Editing a minibinder against a ParB/Sulfiredoxin domain-containing protein

The target is a ParB/Sulfiredoxin domain-containing protein from Planctomycetota.

Target sequence: MAAQRKKNKNKSMKLRQKTHQEKKQDRDDCPHCLTGAETYGYLKRAYVYDVDLARKIVSDGREPAELERDDVAYLVNDSKIYKQHVDHVNTQYPGILGHLWGPGDGGTWEHGHVLIDGNHRAARCLRDGLTFSAYLLTEEESEQILKRGAGKDGQVYDRMGKD

Starting binder: NYRKKLELRKKAMEKIARFRDFFLQIFIAPMDSEDSEEAEKNFSEFLIELLPGLDEEDAEEVVKIFKKEYKKIKKNQ

The predicted pose of the binder on its target:
């Protein structure tokens, strides 16, 4: 149990891109996915990411990257999935992958990744044998969207009640 | 095994002490903007999920310590 509880943020994950053509399709929209949660909370909301701002940032013409299945499984296992919502998501919309920093076991400040948008979509892709793609945020962009949590140098952000 | 549990607990408490500023700031952040009892509960659960070897009693002790620090900070504002 202890080894399984919170190892996810301690793992660095290499992002992968493929030369294969990636197609986007429109499909019927799920109100939960389209309206968004506006924020994404991680580890009992110790980290909170501004999803609306992230969506604006990734609308700059960048292309999403196809994530390897094992990486998608790792990211989805680290998130809370609502079973009914999985059946309603549009698997053609890319997710958003951000950077995550936190305390490591050896007294080091560790770096990892977190899927801040598209977790249910990714879960459905895994279940149905479909590929999943995500827009990649930079480290600087990931810090920019943190409303609560910690950045690359251990700087703690708290912006939740100060809009 | 009792000895293993004690060693894991010691490691968990050492990590809290080493990254004290991080854990304290994560504790403090929701205290002014959310229900304080909910914030304390969420922080306790966060510690247990993050740190192998901590039980509810250990997490409550950390919360008590950080709550005292929070009160000192608010009193000096």
């Amino acid at each position: 149990m202890a080894a399984q509880r919170k190892k996810n943020k301690n793992k660095s994950m290499k992002l992968r891109q493929k030369t294969h053509q990636e197609k986007k399709q429109d499909r019927d929209d799920c109100p939960h996915c389209l309206t968004g949660a506006e924020t994404y909370g991680y580890l009992k909301r110790a980290y909170v990411y501004d999803v609306d701002l992230a969506r604006k940032i990734v609308s700059d013409g960048r292309e999403p990257a196809e994530l390897e299945r094992d990486d998608v499984a790792y990211l989805v296992n680290d998130s809370k999935i609502y079973k009914q919502h999985v059946d309603h998501v549009n698997t053609q919309y890319p997710g958003i992958l951000g950077h995550l920093w936190g305390p490591g076991d050896g007294g080091t400040w560790e770096h990892g990744h977190v899927l801040i948008d598209g977790n249910h979509r990714a879960a459905r892709c895994l279940r149905d044998g479909l590929t999943f793609s995500a827009y990649l945020l930079t480290e600087e962009e990931s810090e920019q969207i943190l409303k609560r949590g910690a950045g690359k140098d251990g700087q703690v952000y708290d912006r939740m009640g100060k809009d | 095994n009792y000895r293993k549990k004690l060693e894991l607990r010691k490691k968990a408490m050492e990590k809290i002490a080493r990254f004290r500023d991080f854990f304290l700031q994560i504790f403090i952040a929701p205290m002014d903007s959310e229900d304080s009892e909910e914030a304390e509960k969420n922080f306790s659960e966060f510690l247990i999920e993050l740190l192998p070897g901590l039980d509810e009693e250990d997490a409550e002790e950390v919360v008590k310590i950080f709550k005292k620090e929070y009160k000192k900070i608010k009193k000096n504002q």

Nothing here was measured: every structure and every effect on binding is a model's prediction.

Round 1. Given N42→K, the model expects greatly diminished binding, so the starting design remains the parent. N42, on the binder's second helix, only grazes the target's K44, and with lysine there the complex has no dependable placement. A positive charge beside K44 could be unwelcome, although so faint a contact hardly accounts for so large a loss.

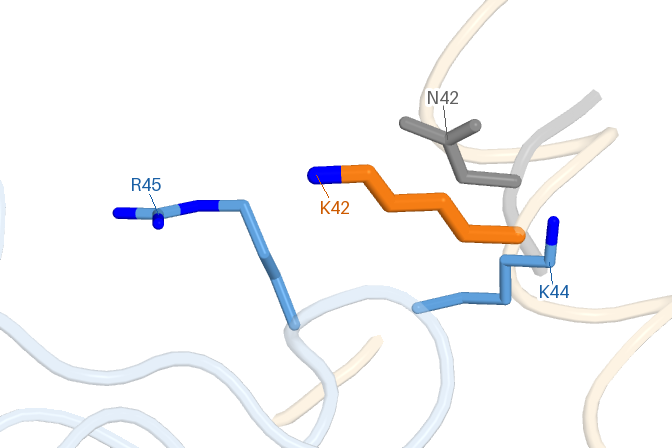
N42→K laid onto the parent's pose near target K44 and R45, with the old side chain gray, the new one orange and target residues blue. Throughout, dashed lines are the polar contacts of just the one model drawn; the description keeps to bonds found in a majority of the models.

Round 2. The I26→N variant is predicted to bind far worse, and is set aside. I26, on the binder's first helix, rests against the target's A46, whereas the asparagine variant cannot be docked with any certainty. An alanine methyl offers an amide no hydrogen bond, so the edit probably spoils a nonpolar contact.

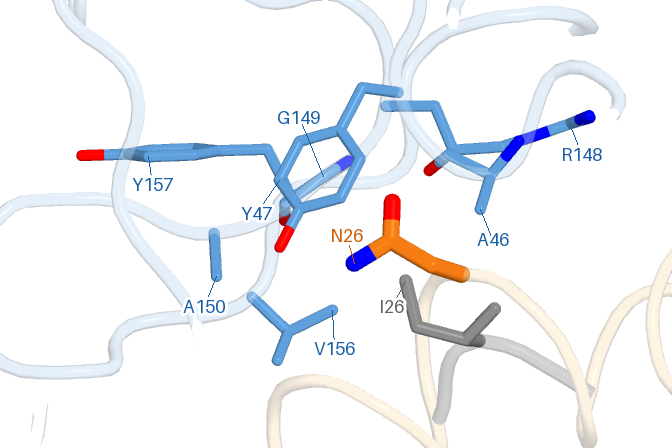
I26→N on the parent's pose, with target A46, Y47, G149 and V156.

Round 3. The model estimates that I26→F sharply diminishes binding, and the parent stands. Phenylalanine is hydrophobic, like the isoleucine that sits on the target's A46, yet no reliable pose emerges. Taken with the asparagine result, this suggests that the site needs a particular size and shape as well as a nonpolar surface.

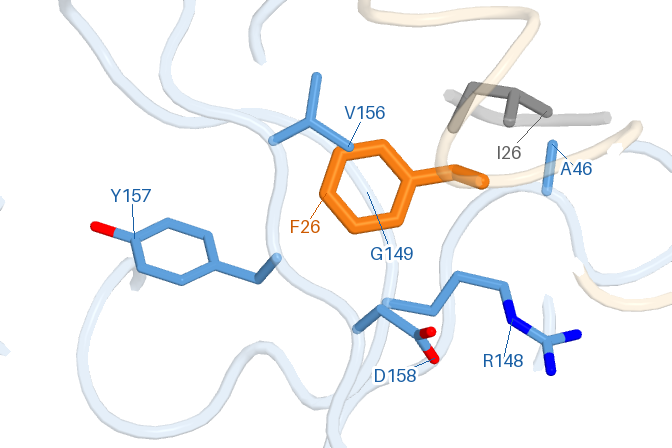
I26→F overlaid on the parent's pose beside target A46, R148, G149 and V156.

Round 4. In the prediction, Q25→E renders the binder much less sticky toward the target, and is dropped. Q25 lies along the target's V156 from the first helix; with glutamate, the binder's position becomes uncertain. The two side chains are nearly the same shape, which points to charge, perhaps because the target's D158 is only two residues beyond V156.

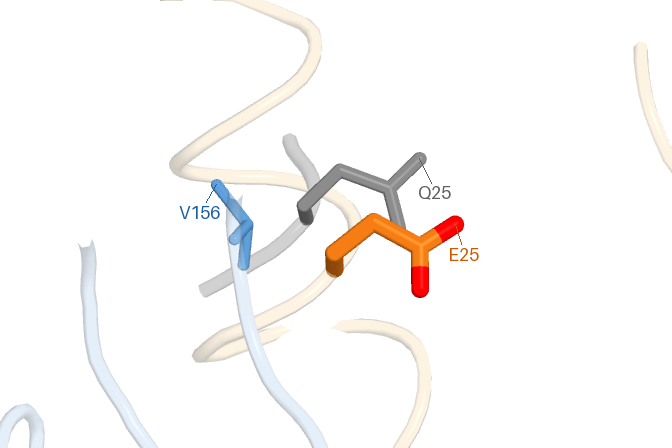
Q25→E placed on the parent's pose next to target V156.

Round 5. For binding the target, P52→L presumably makes the binder far inferior to the parent, which is kept. P52 sits in a binder loop with no lasting hold on the target, and the leucine variant has no trustworthy pose. The contacts do not explain this. Proline may be shaping the backbone just after the second helix.

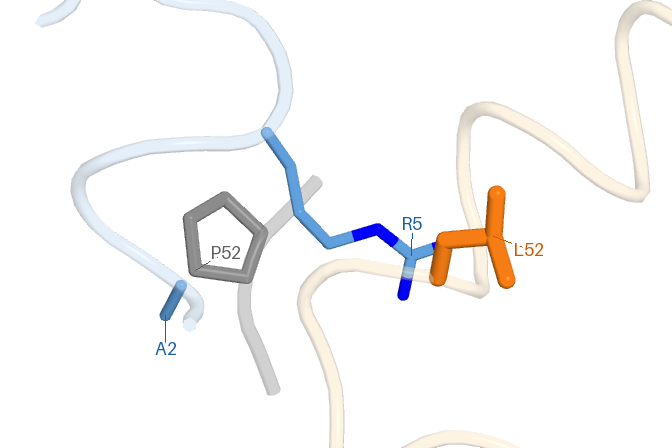
P52→L on the parent's pose, with target A2 and R5.

Round 6. With K15→G, expected binding falls steeply, so the edit is not taken up. The binder's K15 lays its aliphatic stem on the target's P103 and forms a salt bridge with D105. Glycine can do neither, and the model fails to settle on a complex. The extra backbone freedom may also loosen the first helix.

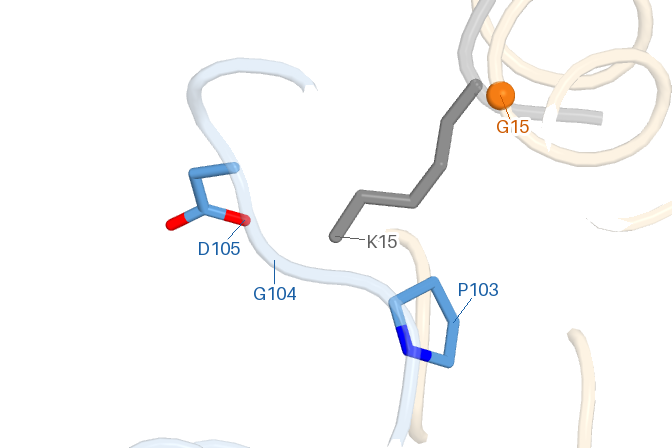
K15→G overlaid on the parent's pose by target P103, G104 and D105.

Round 7. The K15→E variant is modelled as binding worse, and the parent is unchanged. Its pose is again unreliable, but glutamate would put an acid where lysine paired with the target's D105. The loss is milder than with glycine, possibly because glutamate still favors a helix and has some stem to offer the target's P103.

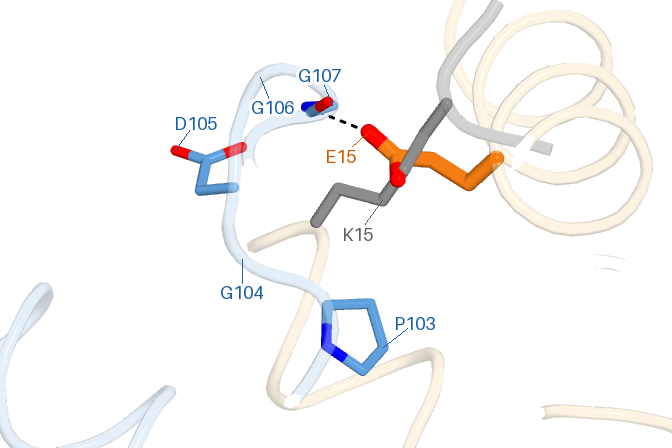
K15→E with the target stretch from P103 to G107, including D105.

Round 8. By the model's estimate, E49→R diminishes binding severely, and it is discarded. E49, on the binder's second helix, just brushes the target's R5 and K44; the arginine variant finds no convincing position. Both neighbors are basic, so turning a weak attraction into repulsion is a plausible cause.

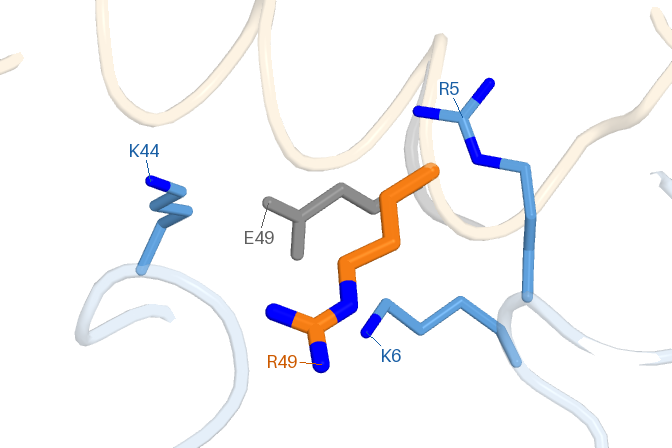
E49→R laid onto the parent's pose near target R5, K6 and K44.

Round 9. As computed, E49→W leaves the binder about as sticky toward the target as before, and the parent is retained. The pose shifts, and in place of glutamate's glancing contacts, the tryptophan lies against the target's K14, L15, K18 and L43 and hydrogen-bonds to the K14 backbone. The binder's K15 gains a hydrogen bond to the target's G104 backbone, and binder F46 reaches target P103. However, binder A29 leaves target D158, and binder E34 loses its salt bridge to target R148. Gains and losses seem to cancel, and position 49 apparently need not be acidic.

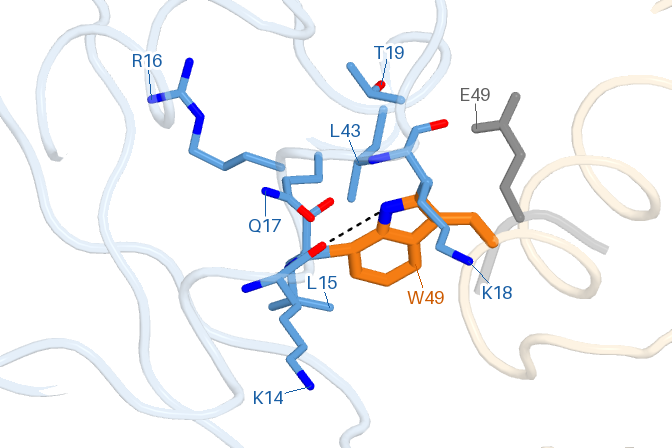
E49→W with the old binder laid onto the new pose, beside target K14, L15, K18 and L43.

Round 10. I26→Y presumably makes a far poorer binder than the parent, and goes no further. Isoleucine's contact with the target's A46 gives way to a complex the model cannot place securely. As with phenylalanine, the ring is likely too bulky for the space.

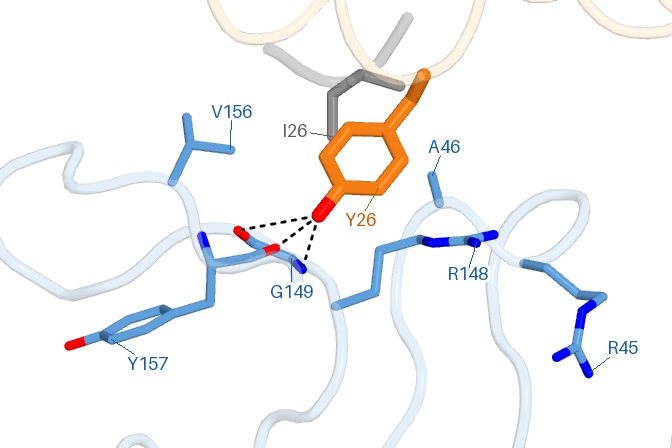
I26→Y among target R45, A46, R148, G149 and V156.

Round 11. Given S33→E, the model anticipates much weaker binding, so serine stays. S33, at the end of the binder's first helix, makes only marginal contact with the target's R148. Glutamate might seem a natural partner for arginine, but no firm pose results. The old contact does not explain this, though the added acid would join the binder's D32 and E34 near the target's D158.

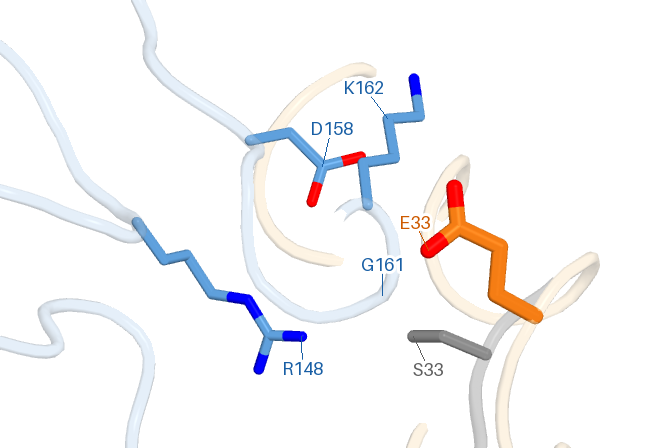
S33→E on the parent's pose, with target R148, D158 and K162.

Round 12. The N42→L variant has a worse predicted interface, and is not kept. Asparagine's light touch on the target's K44 is exchanged for an ill-defined pose. Leucine is neutral, so repulsion cannot explain both results at this position. The small polar side chain may matter to the binder's own structure, with lysine's charge adding a further penalty.

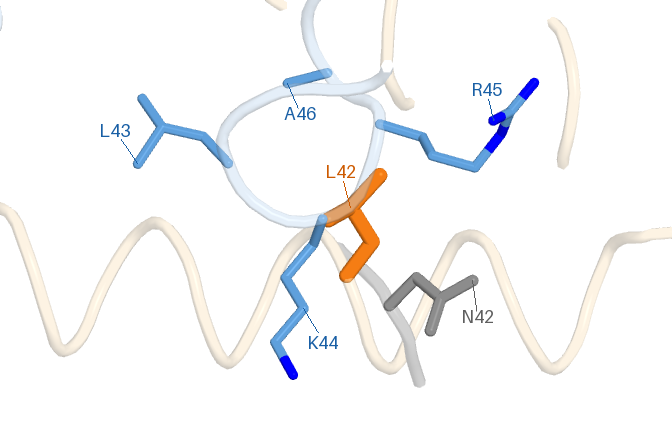
N42→L overlaid on the parent's pose alongside target L43, K44, R45 and A46.

Round 13. The model estimates that F19→A cuts binding drastically, and the parent holds. From the binder's first helix, the F19 ring covers the target's P103, G107, T108 and W109. The alanine variant has no credible docking, probably because a methyl group leaves most of that surface bare.

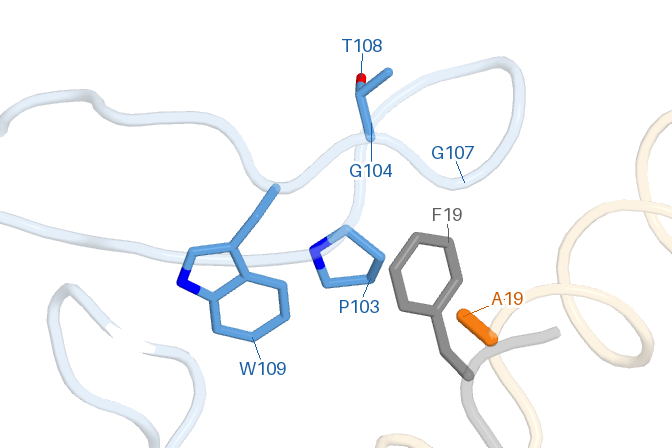
F19→A facing target P103, G104, G107, T108 and W109.

Round 14. In the model, I26→E renders the binder far less sticky toward the target, and is rejected. The pose is uncertain, but a carboxylate would be costly to bury where isoleucine meets the target's A46. With polar, charged and aromatic replacements all faring badly, the site appears to call for a compact aliphatic side chain.

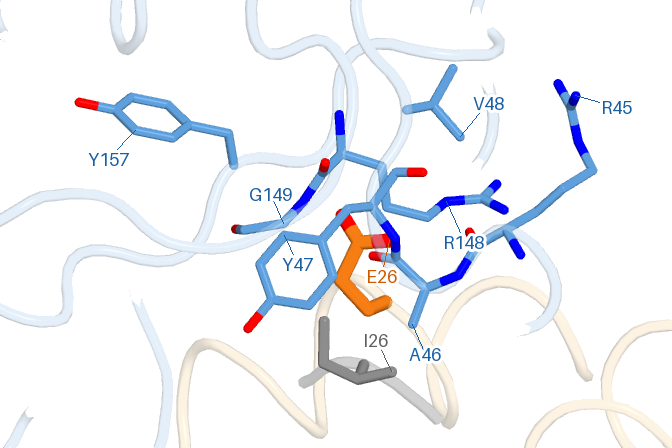
I26→E laid onto the parent's pose near target A46, Y47, R148 and G149.

Round 15. F19→H presumably makes the binder superior to the parent, and this variant becomes the new parent. Histidine keeps phenylalanine's contacts with the target's P103 and G107, no longer lies against T108 and W109, and hydrogen-bonds to the backbone of G104 and T108. The pose shifts, bringing binder K15 against target D105 and binder R18 against target G106. Exposed backbone in this glycine-rich stretch probably suits a ring with polar nitrogens, which both covers the surface and bonds to it. Alanine offers neither function.

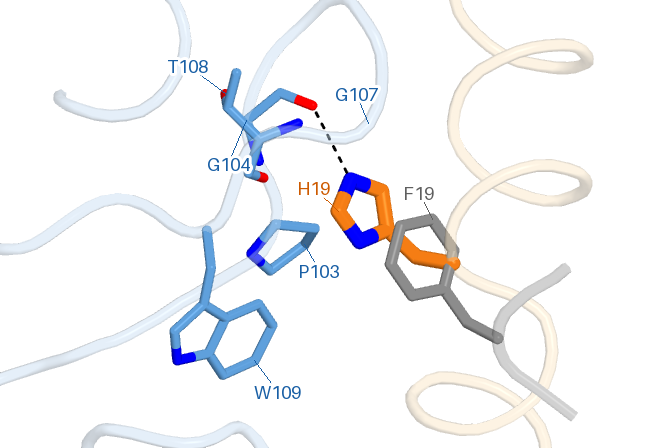
F19→H with target P103, G104, G107, T108 and W109.

Round 16. With Q25→K, the model expects improved binding, and the edit is carried forward alongside H19. Lysine lies on the target's V156 just as glutamine did, so the contacts do not explain the gain. Since glutamate was so damaging here, a longer-range preference for positive charge, perhaps from the target's D158, would fit both results, though no salt bridge appears.

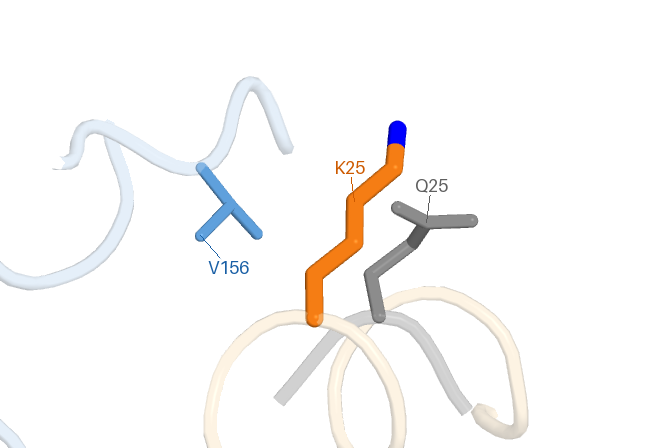
Q25→K beside target V156.

Round 17. The P30→M variant is predicted to bind better, and takes over as the parent, with H19 and K25 retained. Both proline and methionine sit against the target's R148. Nearby, binder I26 now reaches target V156 and binder S33 meets target M160, although binder D32 comes close to the like-charged target D158. Removing a proline may let the end of the first helix settle more snugly, while methionine offers a flexible partner for the arginine's stem.

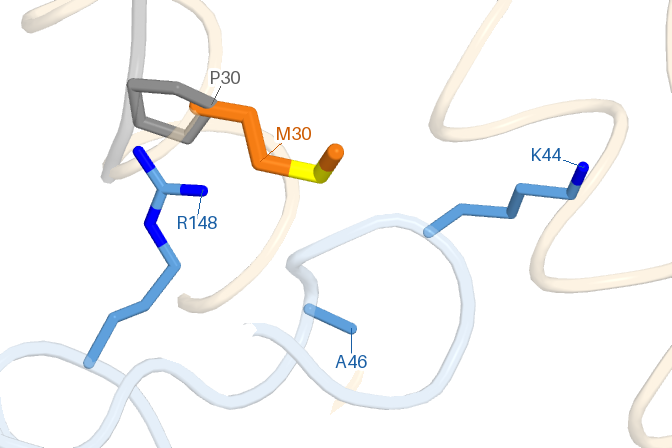
P30→M near target K44, A46 and R148.

Round 18. The model estimates that F22→S diminishes binding, so phenylalanine stays. This ring on the binder's first helix fits among the target's Y47, P103, W109 and A150. Serine keeps only W109 and adds a hydrogen bond to the target's G154 backbone. Elsewhere, binder H19 hydrogen-bonds to target W109, and binder M30 and L50 reach target A46 and P103, respectively. But the binder's K15, I26 and S33 lose the target's P103, G149 and M160. The new contacts apparently cannot make up for vacating a hydrophobic patch.

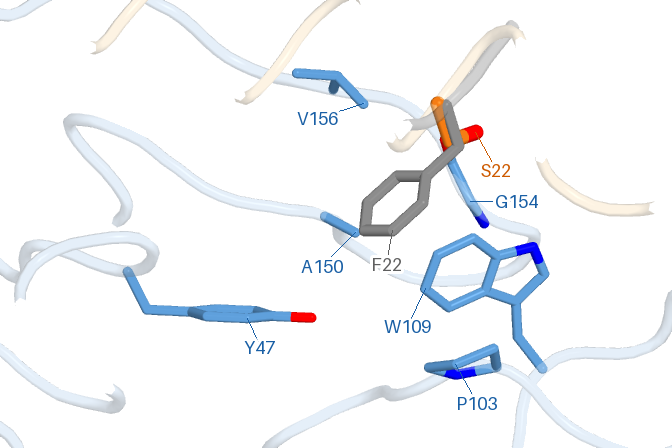
F22→S with target Y47, P103, W109, A150 and G154.

Round 19. As modelled, K11→V makes the binder about as sticky toward the target as the parent, and is not adopted. In the parent, K11 on the first helix forms a salt bridge with the target's D105, which valine scarcely reaches. That bridge seems dispensable, perhaps because the binder's K15 pairs with the same aspartate.

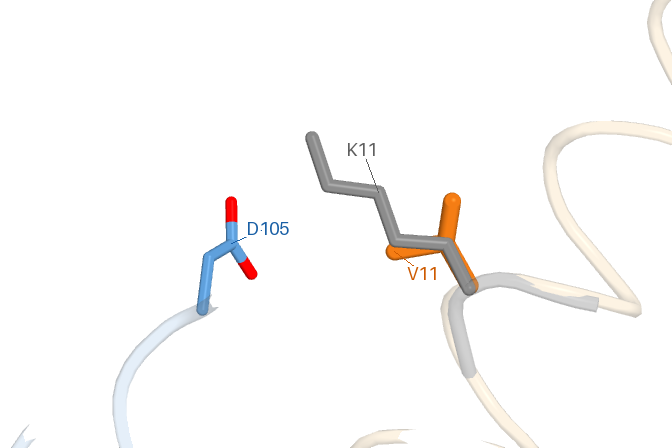
K11→V next to target D105.

The best design overall is the variant from round 17, carrying F19→H, Q25→K and P30→M. Its interface is modelled with confidence, and it is predicted to bind far better than the starting design.

Final binder: NYRKKLELRKKAMEKIARHRDFFLKIFIAMMDSEDSEEAEKNFSEFLIELLPGLDEEDAEEVVKIFKKEYKKIKKNQ

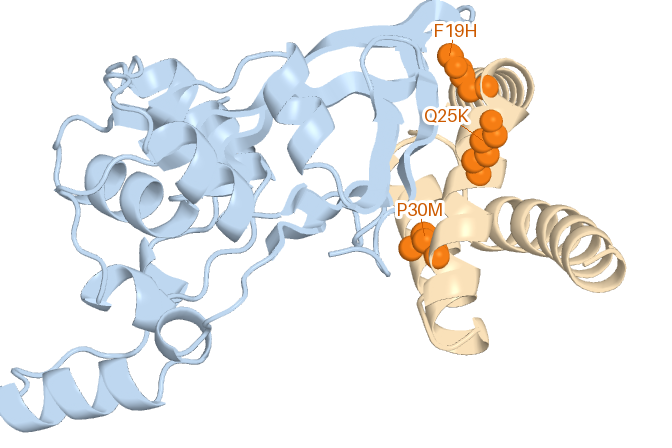
The whole final complex, with the target pale blue, the binder pale orange and the side chains that differ from the start as orange spheres.

For this target, the predictions favor an interface carried mainly by the binder's first helix. Position 15 does best with lysine, spanning the target's P103 and D105, while the lysine at 11 is optional. Position 19 favors a ring that can hydrogen-bond to the target's G104 and T108 backbone, as histidine does. The nonpolar center calls for phenylalanine at 22, among the target's Y47, P103, W109 and A150, and isoleucine at 26, against its A46, G149 and V156. Lysine is preferred at 25, over target V156, and methionine beats proline at 30, against target R148. The binder's E34 also pairs with R148, and its E45 and F46 on the second helix engage the target's L43, K44 and A46, though these binder residues were never varied.

The predictions argue against cutting back the side chains at binder positions 15, 19 or 22, placing aromatic or polar residues at 26, and adding acids at 15, 25 or 33. They also disfavor positive charge at 42 or 49, near the target's K44. Having little contact does not make a position free to change: the binder's N42, S33 and P52 hardly meet the target in the starting design, yet every replacement tried there weakens predicted binding.